The target is the flagellar protein FliT from Stenotrophomonas pictorum: MTNDAGLEALYSSLESLRIALGEEDHELAQRIVAHHDLQVREYIAANGGEAQAGALRSLLEMQQSLTADMTDRRDAAAAQLRAGHQSVRAVQAYHQAESLA

The starting design is a 76-residue minibinder: PPRMSRGGRRRFRRRIIRLLLKINGRMFHSLKIIRLILIVLFELSKDGEDKEELEKQIKEVEKEIKETEEAIKALQ

A model of the two together, with the target as the first chain:
């Protein structure tokens, strides 16, 4: 029941989650998410409102930053997929034109 | 000049699809954590000062989670 110890556990959990996400360890990421949920609930129950809100907003900002990075990577990958899809459509149209002869 | 055969383009597309699945999977987990934190902050803030803004953020994240789920389904 200390704000510092509980807060450090929450930050450590987020750091572990960032590492697991970066390593693409889906099973570990799932377990960290479940454990992090319990840690957040326990922190709130033990510490009341004031220190928790500040700590949770810091955690939120860290998590949102991770998601923004992932969004950038997703957008880049989707652009590559879209370019490849357009190429397949053009090839399919060409082959259909030839095979009808 | 990078020209790929039809087989090479299909392998490249499959690699990109697998990458998109991994990224969306990670986003799904991250968004769920964001939603959890927002819900807790919403419950702690029973006044109304931040409550309306937190509620808007929760709804936005829920939409993003749903969109991420649909993206995963479309790629499988």
């Amino acid at each position: 029941m200390t704000n510092d110890a509980g807060l450090e556990a929450l930050y450590s959990s987020l750091e572990s989650l960032r590492i697991a996400l970066g390593e693409e360890d889906h099973e570990l990421a799932q377990r960290i998410v479940a454990h992090h949920d319990l840690q957040v609930r326990e922190y709130i129950a033990a510490n009341g409102g004031e220190a928790q809100a500040g700590a949770l907003r810091s955690l939120l900002e860290m998590q949102q930053s991770l998601t923004a990075d992932m969004t950038d990577r997703r957008d880049a990958a989707a652009a590559q997929l879209r370019a490849g899809h357009q190429s397949v459509r053009a090839v399919q149209a060409y082959h259909q034109a030839e095979s009808l002869a | 000049p990078p020209r790929m055969s039809r087989g090479g383009r299909r392998r490249f597309r499959r690699r990109i699809i697998r990458l998109l699945l991994k990224i969306n999977g990670r986003m799904f987990h991250s968004l769920k954590i964001i939603r959890l934190i927002l819900i807790v902050l919403f419950e702690l803030s029973k006044d109304g000062e931040d409550k309306e803004e937190l509620e808007k953020q929760i709804k936005e994240v829920e939409k993003e989670i749903k969109e991420t789920e649909e993206a995963i389904k479309a790629l499988q």

The site is a long stretch of FliT's helices, where nonpolar residues such as Leu56, Leu60, Met70 and Leu81 mix with polar ones such as Gln63, Thr67 and Arg74. The binder lays its first helix along it. All structures and binding effects here are predictions from computation, not measurements. Each variant adds one mutation to the incumbent, the best design so far, and is compared with it.

What does I37A do, where Ile37 of the binder's first helix rests on target Leu56, Leu59 and Leu60?

Result: The variant is predicted to bind more weakly. Ala37 reaches only Leu60, so a methyl group is probably too small to cover this leucine cluster.

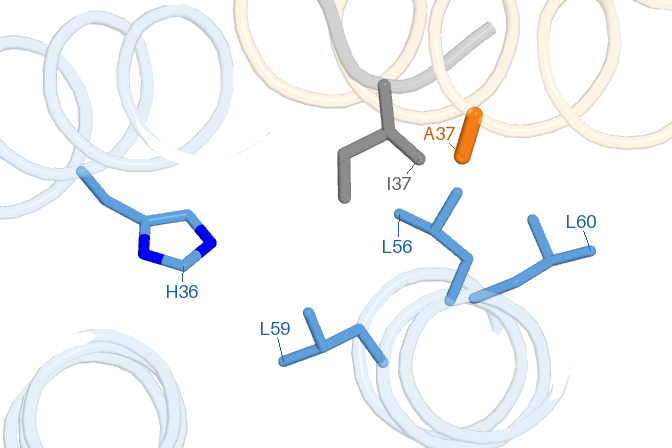
I37A is shown with target His36, Leu56, Leu59 and Leu60, with the old side chain gray, the new one orange and target residues blue. These views use one predicted model apiece and draw its polar contacts as dashes; only those that persist from model to model count as bonds in the text.

One turn along, binder Leu41 touches target Ala53, Leu56 and Arg57. How does L41W fare?

Result: Predicted binding is far worse. Trp41 trades Ala53 for Leu60, the binder shifts, and distant binder Ile16 loses target Ala77 and Gln80. The indole ring seems too bulky to fit without moving the helix.

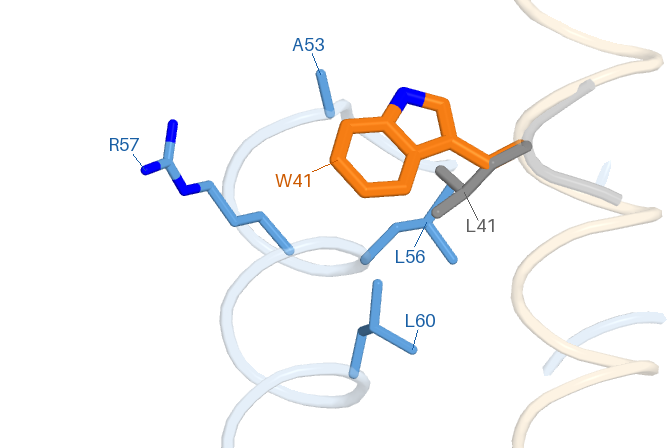
L41W is shown with target Ala53, Leu56, Arg57 and Leu60, the old binder overlaid on the new pose.

What happens with N24L, given that binder Asn24 only grazes target Arg74?

Result: Predicted binding is about the same. Leu24 settles against Arg74, but binder Ile16 and Ile23 lose contacts, which may cancel any gain. The starting design remains the incumbent.

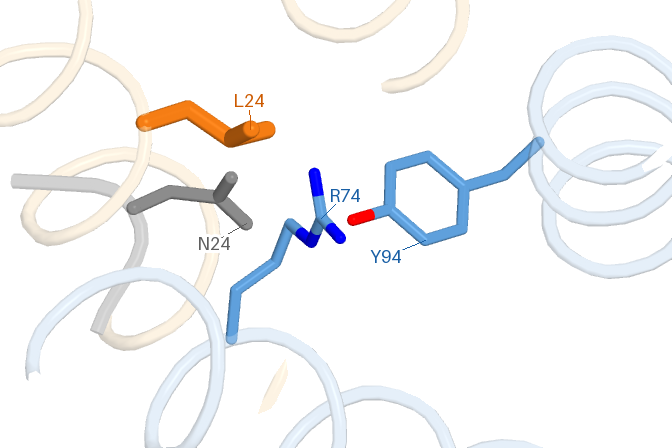
N24L is shown with target Arg74 and Tyr94.

Binder Leu31 lies against target Thr67. What is the effect of L31Y?

Result: The mutation is predicted to boost binding, and this variant becomes the incumbent. Tyr31 still touches only Thr67, while binder Leu19, Arg26 and Leu36 gain contacts and binder Arg26 and Ser30 lose target Met70. A flat ring may cover the threonine better and subtly reseat the helix.

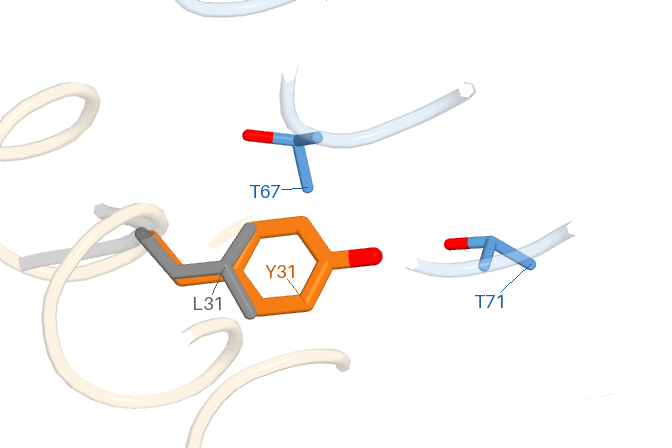
L31Y is shown with target Thr67 and Thr71, the old binder overlaid on the new pose.

How does L38I compare, exchanging the binder leucine that meets target Leu60 for its isomer?

Result: This variant is predicted to bind much more weakly. The binder moves, and Ile38 ends up against target His26, in another part of the site. Branching next to the backbone may fit poorly here, though the contacts do not explain so large an effect.

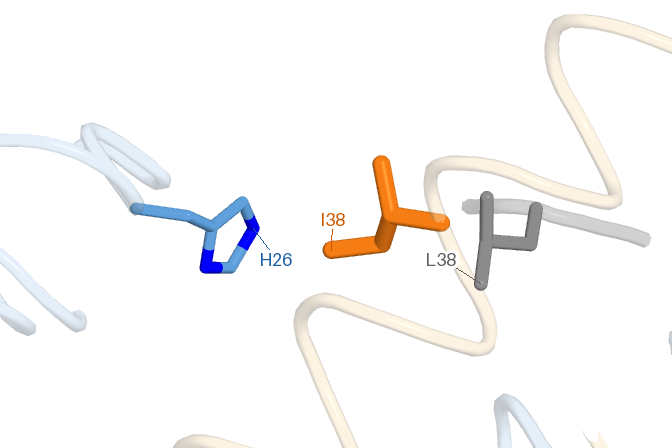
L38I is shown with target His26, the old binder overlaid on the new pose.

Binder Ile34 contacts target Leu60, Gln63 and Gln64. What does I34V change?

Result: Predicted binding hardly changes. Val34 keeps all three partners, so isoleucine's extra carbon appears dispensable. The incumbent keeps Ile34.

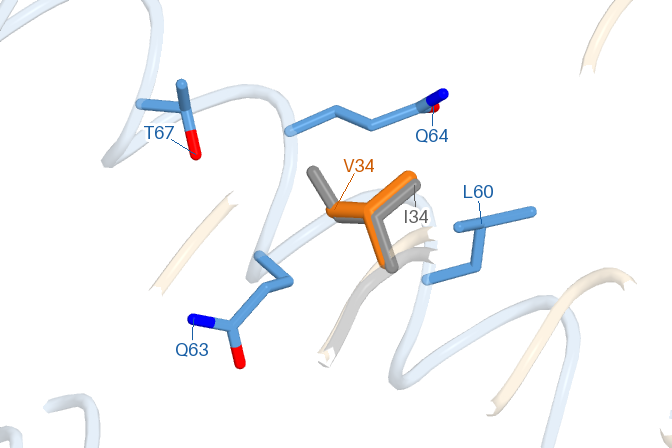
I34V is shown with target Leu60, Gln63, Gln64 and Thr67.

What about M27Y, where binder Met27 nestles among target Met70, Thr71 and Arg74?

Result: The mutation is predicted to diminish binding sharply. Tyr27 keeps those partners, adds Thr67 and hydrogen-bonds to Thr71, but binder Ile23, Arg26 and Ile33 lose contacts. The rigid ring probably disturbs packing that flexible methionine allows.

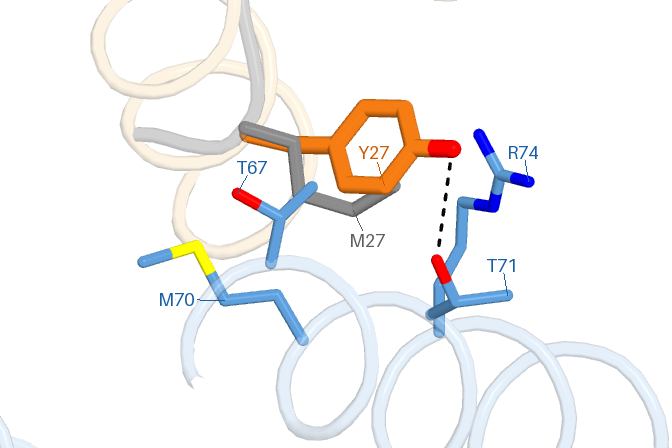
M27Y is shown with target Thr67, Met70, Thr71 and Arg74.

Pro1, in the loop that begins the binder, has no lasting contact with FliT. What follows from P1M?

Result: There is no appreciable change in predicted binding, and the mutation is dropped. Met1 merely brushes target Val91, likely too loosely to matter.

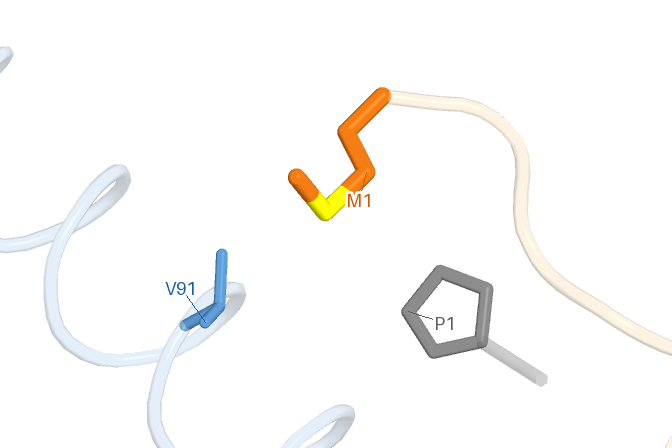
P1M is shown with target Val91, the old binder overlaid on the new pose.

How does Y31W perform, putting a larger ring where binder Tyr31 meets target Thr67?

Result: The variant is predicted to bind about as well as the incumbent. Trp31 also rests on Thr67 and finds no new partner for its extra surface.

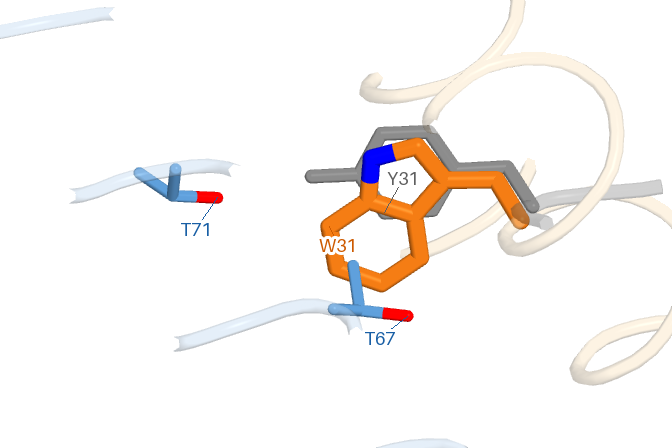
Y31W is shown with target Thr67 and Thr71.

And Y31F, which removes the hydroxyl from that same binder tyrosine beside target Thr67?

Result: Predicted binding again holds level, so Tyr31 stays. Phe31 keeps the Thr67 contact. With all three rings performing alike, the advantage over leucine probably comes from an aromatic face, with no need for the hydroxyl.

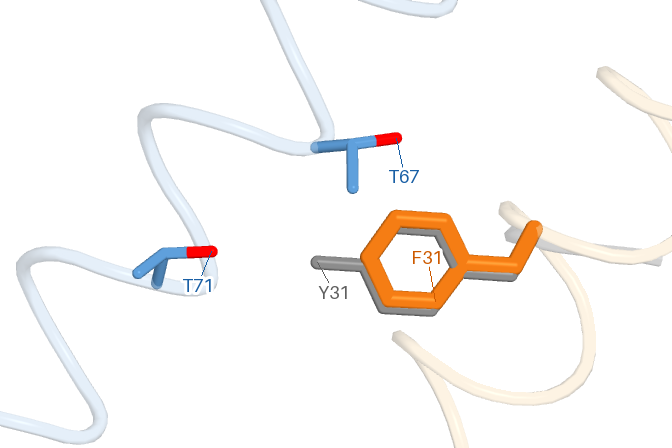
Y31F is shown with target Thr67 and Thr71.

What does M27Q do, placing an amide where binder Met27 touches target Met70, Thr71 and Arg74?

Result: The variant is predicted to bind worse. Gln27 hydrogen-bonds to Thr71 and the backbone of Thr67 and keeps Met70, but loses Arg74. Both replacements here gain a hydrogen bond to Thr71 yet fare worse, suggesting that methionine's pliable, nonpolar fit matters more.

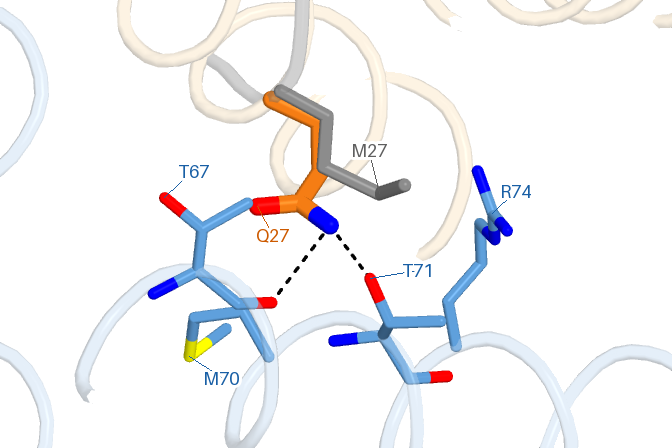
M27Q is shown with target Thr67, Met70, Thr71 and Arg74.

Binder Ser30 hydrogen-bonds to target Gln63 and Thr67. What comes of S30W?

Result: Tighter binding is predicted, and this variant, which retains Tyr31, becomes the incumbent. Trp30 reaches target Leu14, Leu17, Val33, His36, Gln63, Leu66 and Met70 while still hydrogen-bonding to Thr67. The indole appears to fill a largely nonpolar pocket that serine leaves empty, outweighing contacts lost by binder Ile23, Ile33 and Ile34.

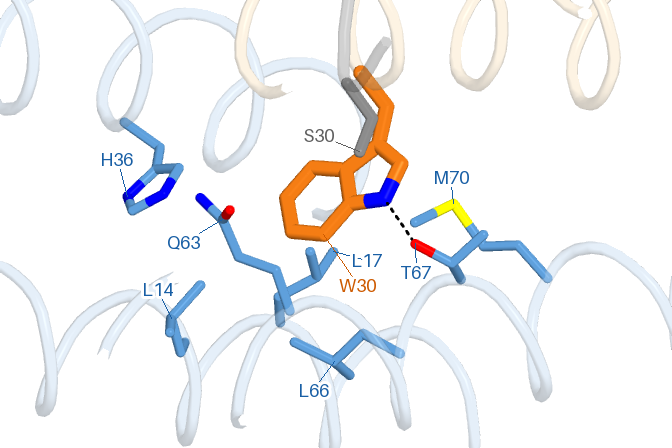
S30W is shown with target Leu14, Leu17, His36, Gln63, Leu66, Thr67 and Met70.

On the binder's second helix, Asp50 forms a salt bridge with target Arg57. How does D50E fare?

Result: The two designs are predicted to bind similarly, and Asp50 stays. Glu50 makes the same salt bridge, presumably because the flexible arginine accommodates either length of acid.

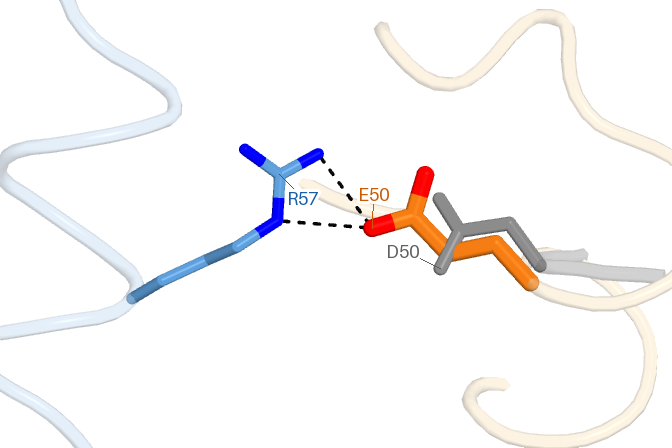
D50E is shown with target Arg57.

With Trp30 in place, binder Ile34 only skims target Leu60, Gln63 and Thr67. What does I34V do in this setting?

Result: It leaves predicted binding essentially unchanged and is not kept. Val34 lightly touches Leu60 and Gln63, so neither residue seems to contribute much now.

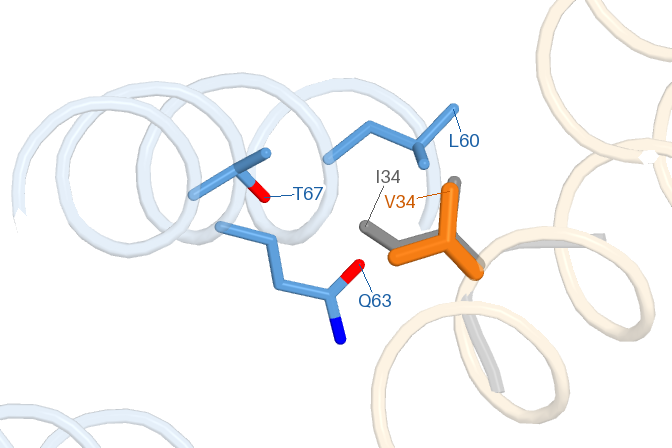
I34V is shown with target Leu60, Gln63 and Thr67.

Near the start of the first helix, binder Ile16 leans on target Gln80 and Leu81. What is the effect of I16V?

Result: Predicted binding stays comparable, and Ile16 remains. Val16 keeps both contacts, so the shorter branched side chain apparently suffices.

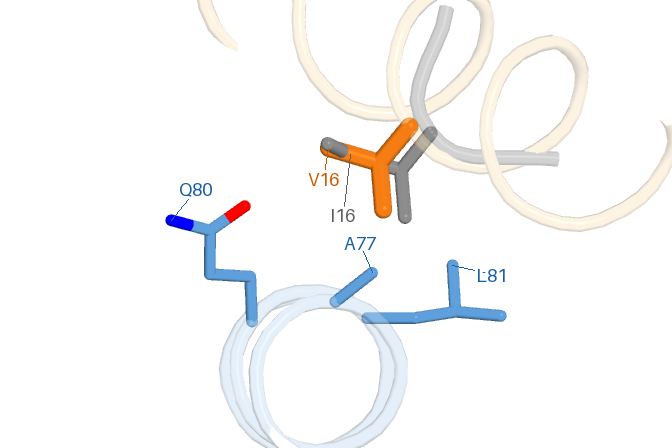
I16V is shown with target Ala77, Gln80 and Leu81.

Toward that helix's other end, binder Val40 sits against target Ile44 and Leu56. What happens with V40I?

Result: The mutation is predicted neither to boost nor to diminish binding appreciably, and it is set aside. Ile40 has the same partners, suggesting room for an extra carbon but little reward for it.

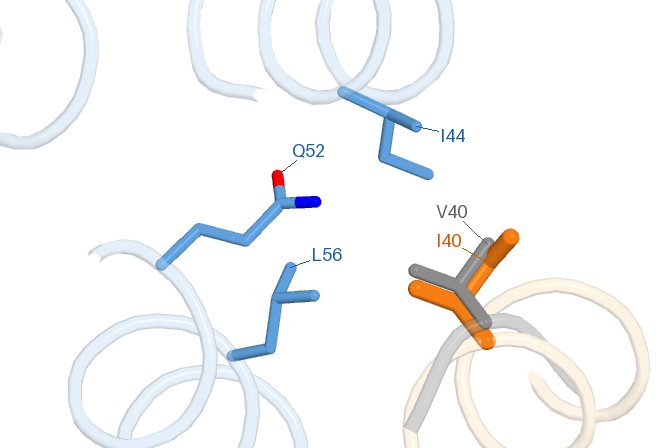
V40I is shown with target Ile44, Gln52 and Leu56.

How does W30Y compare, given that binder Trp30 occupies the pocket around target Leu14, Leu17, His36 and Leu66 and hydrogen-bonds to Thr67?

Result: The variant is predicted to bind more weakly. Tyr30 retains Leu17, Val33, Gln63 and Met70 but loses Leu14, His36 and Leu66, and its hydrogen bond goes to the backbone of Gln63. The smaller ring probably leaves part of the pocket unfilled.

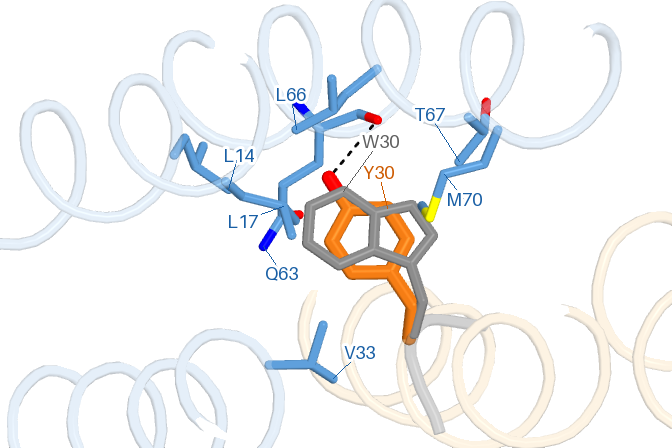
W30Y is shown with target Leu14, Leu17, Val33, Gln63, Leu66, Thr67 and Met70.

The best design overall carries L31Y and S30W. It is predicted to bind far better than the start, with a confidently modelled interface.

Its sequence is: PPRMSRGGRRRFRRRIIRLLLKINGRMFHWYKIIRLILIVLFELSKDGEDKEELEKQIKEVEKEIKETEEAIKALQ

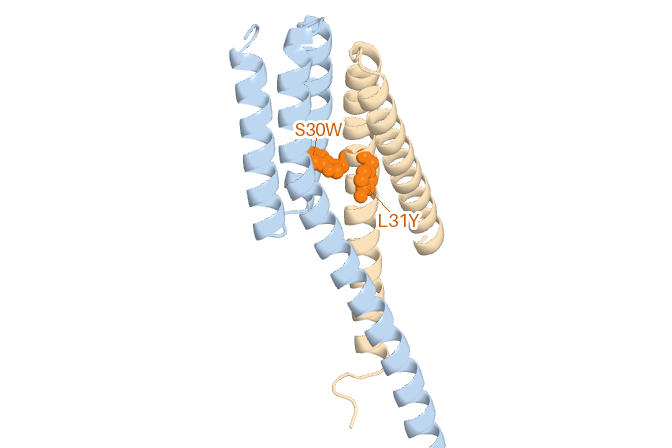
The final complex is shown with the target pale blue, the binder pale orange and the side chains that differ from the start as orange spheres.

For this target, the predictions favor a long helix anchored by tryptophan at binder position 30, filling the pocket around target Leu14, Leu17 and Leu66 and hydrogen-bonding to Thr67. They favor any of the three aromatic rings at binder position 31 and flexible methionine at 27. Around the target's leucine cluster, they prefer isoleucine at binder position 37 and leucine at 38 and 41. Valine and isoleucine serve alike at binder positions 16, 34 and 40, as does either acid at 50, while the changes tried at 1 and 24 add little. The predictions argue against shrinking binder residue 30 or 37, placing tryptophan at 41 or isoleucine at 38, and giving up methionine's packing at 27 for hydrogen bonds.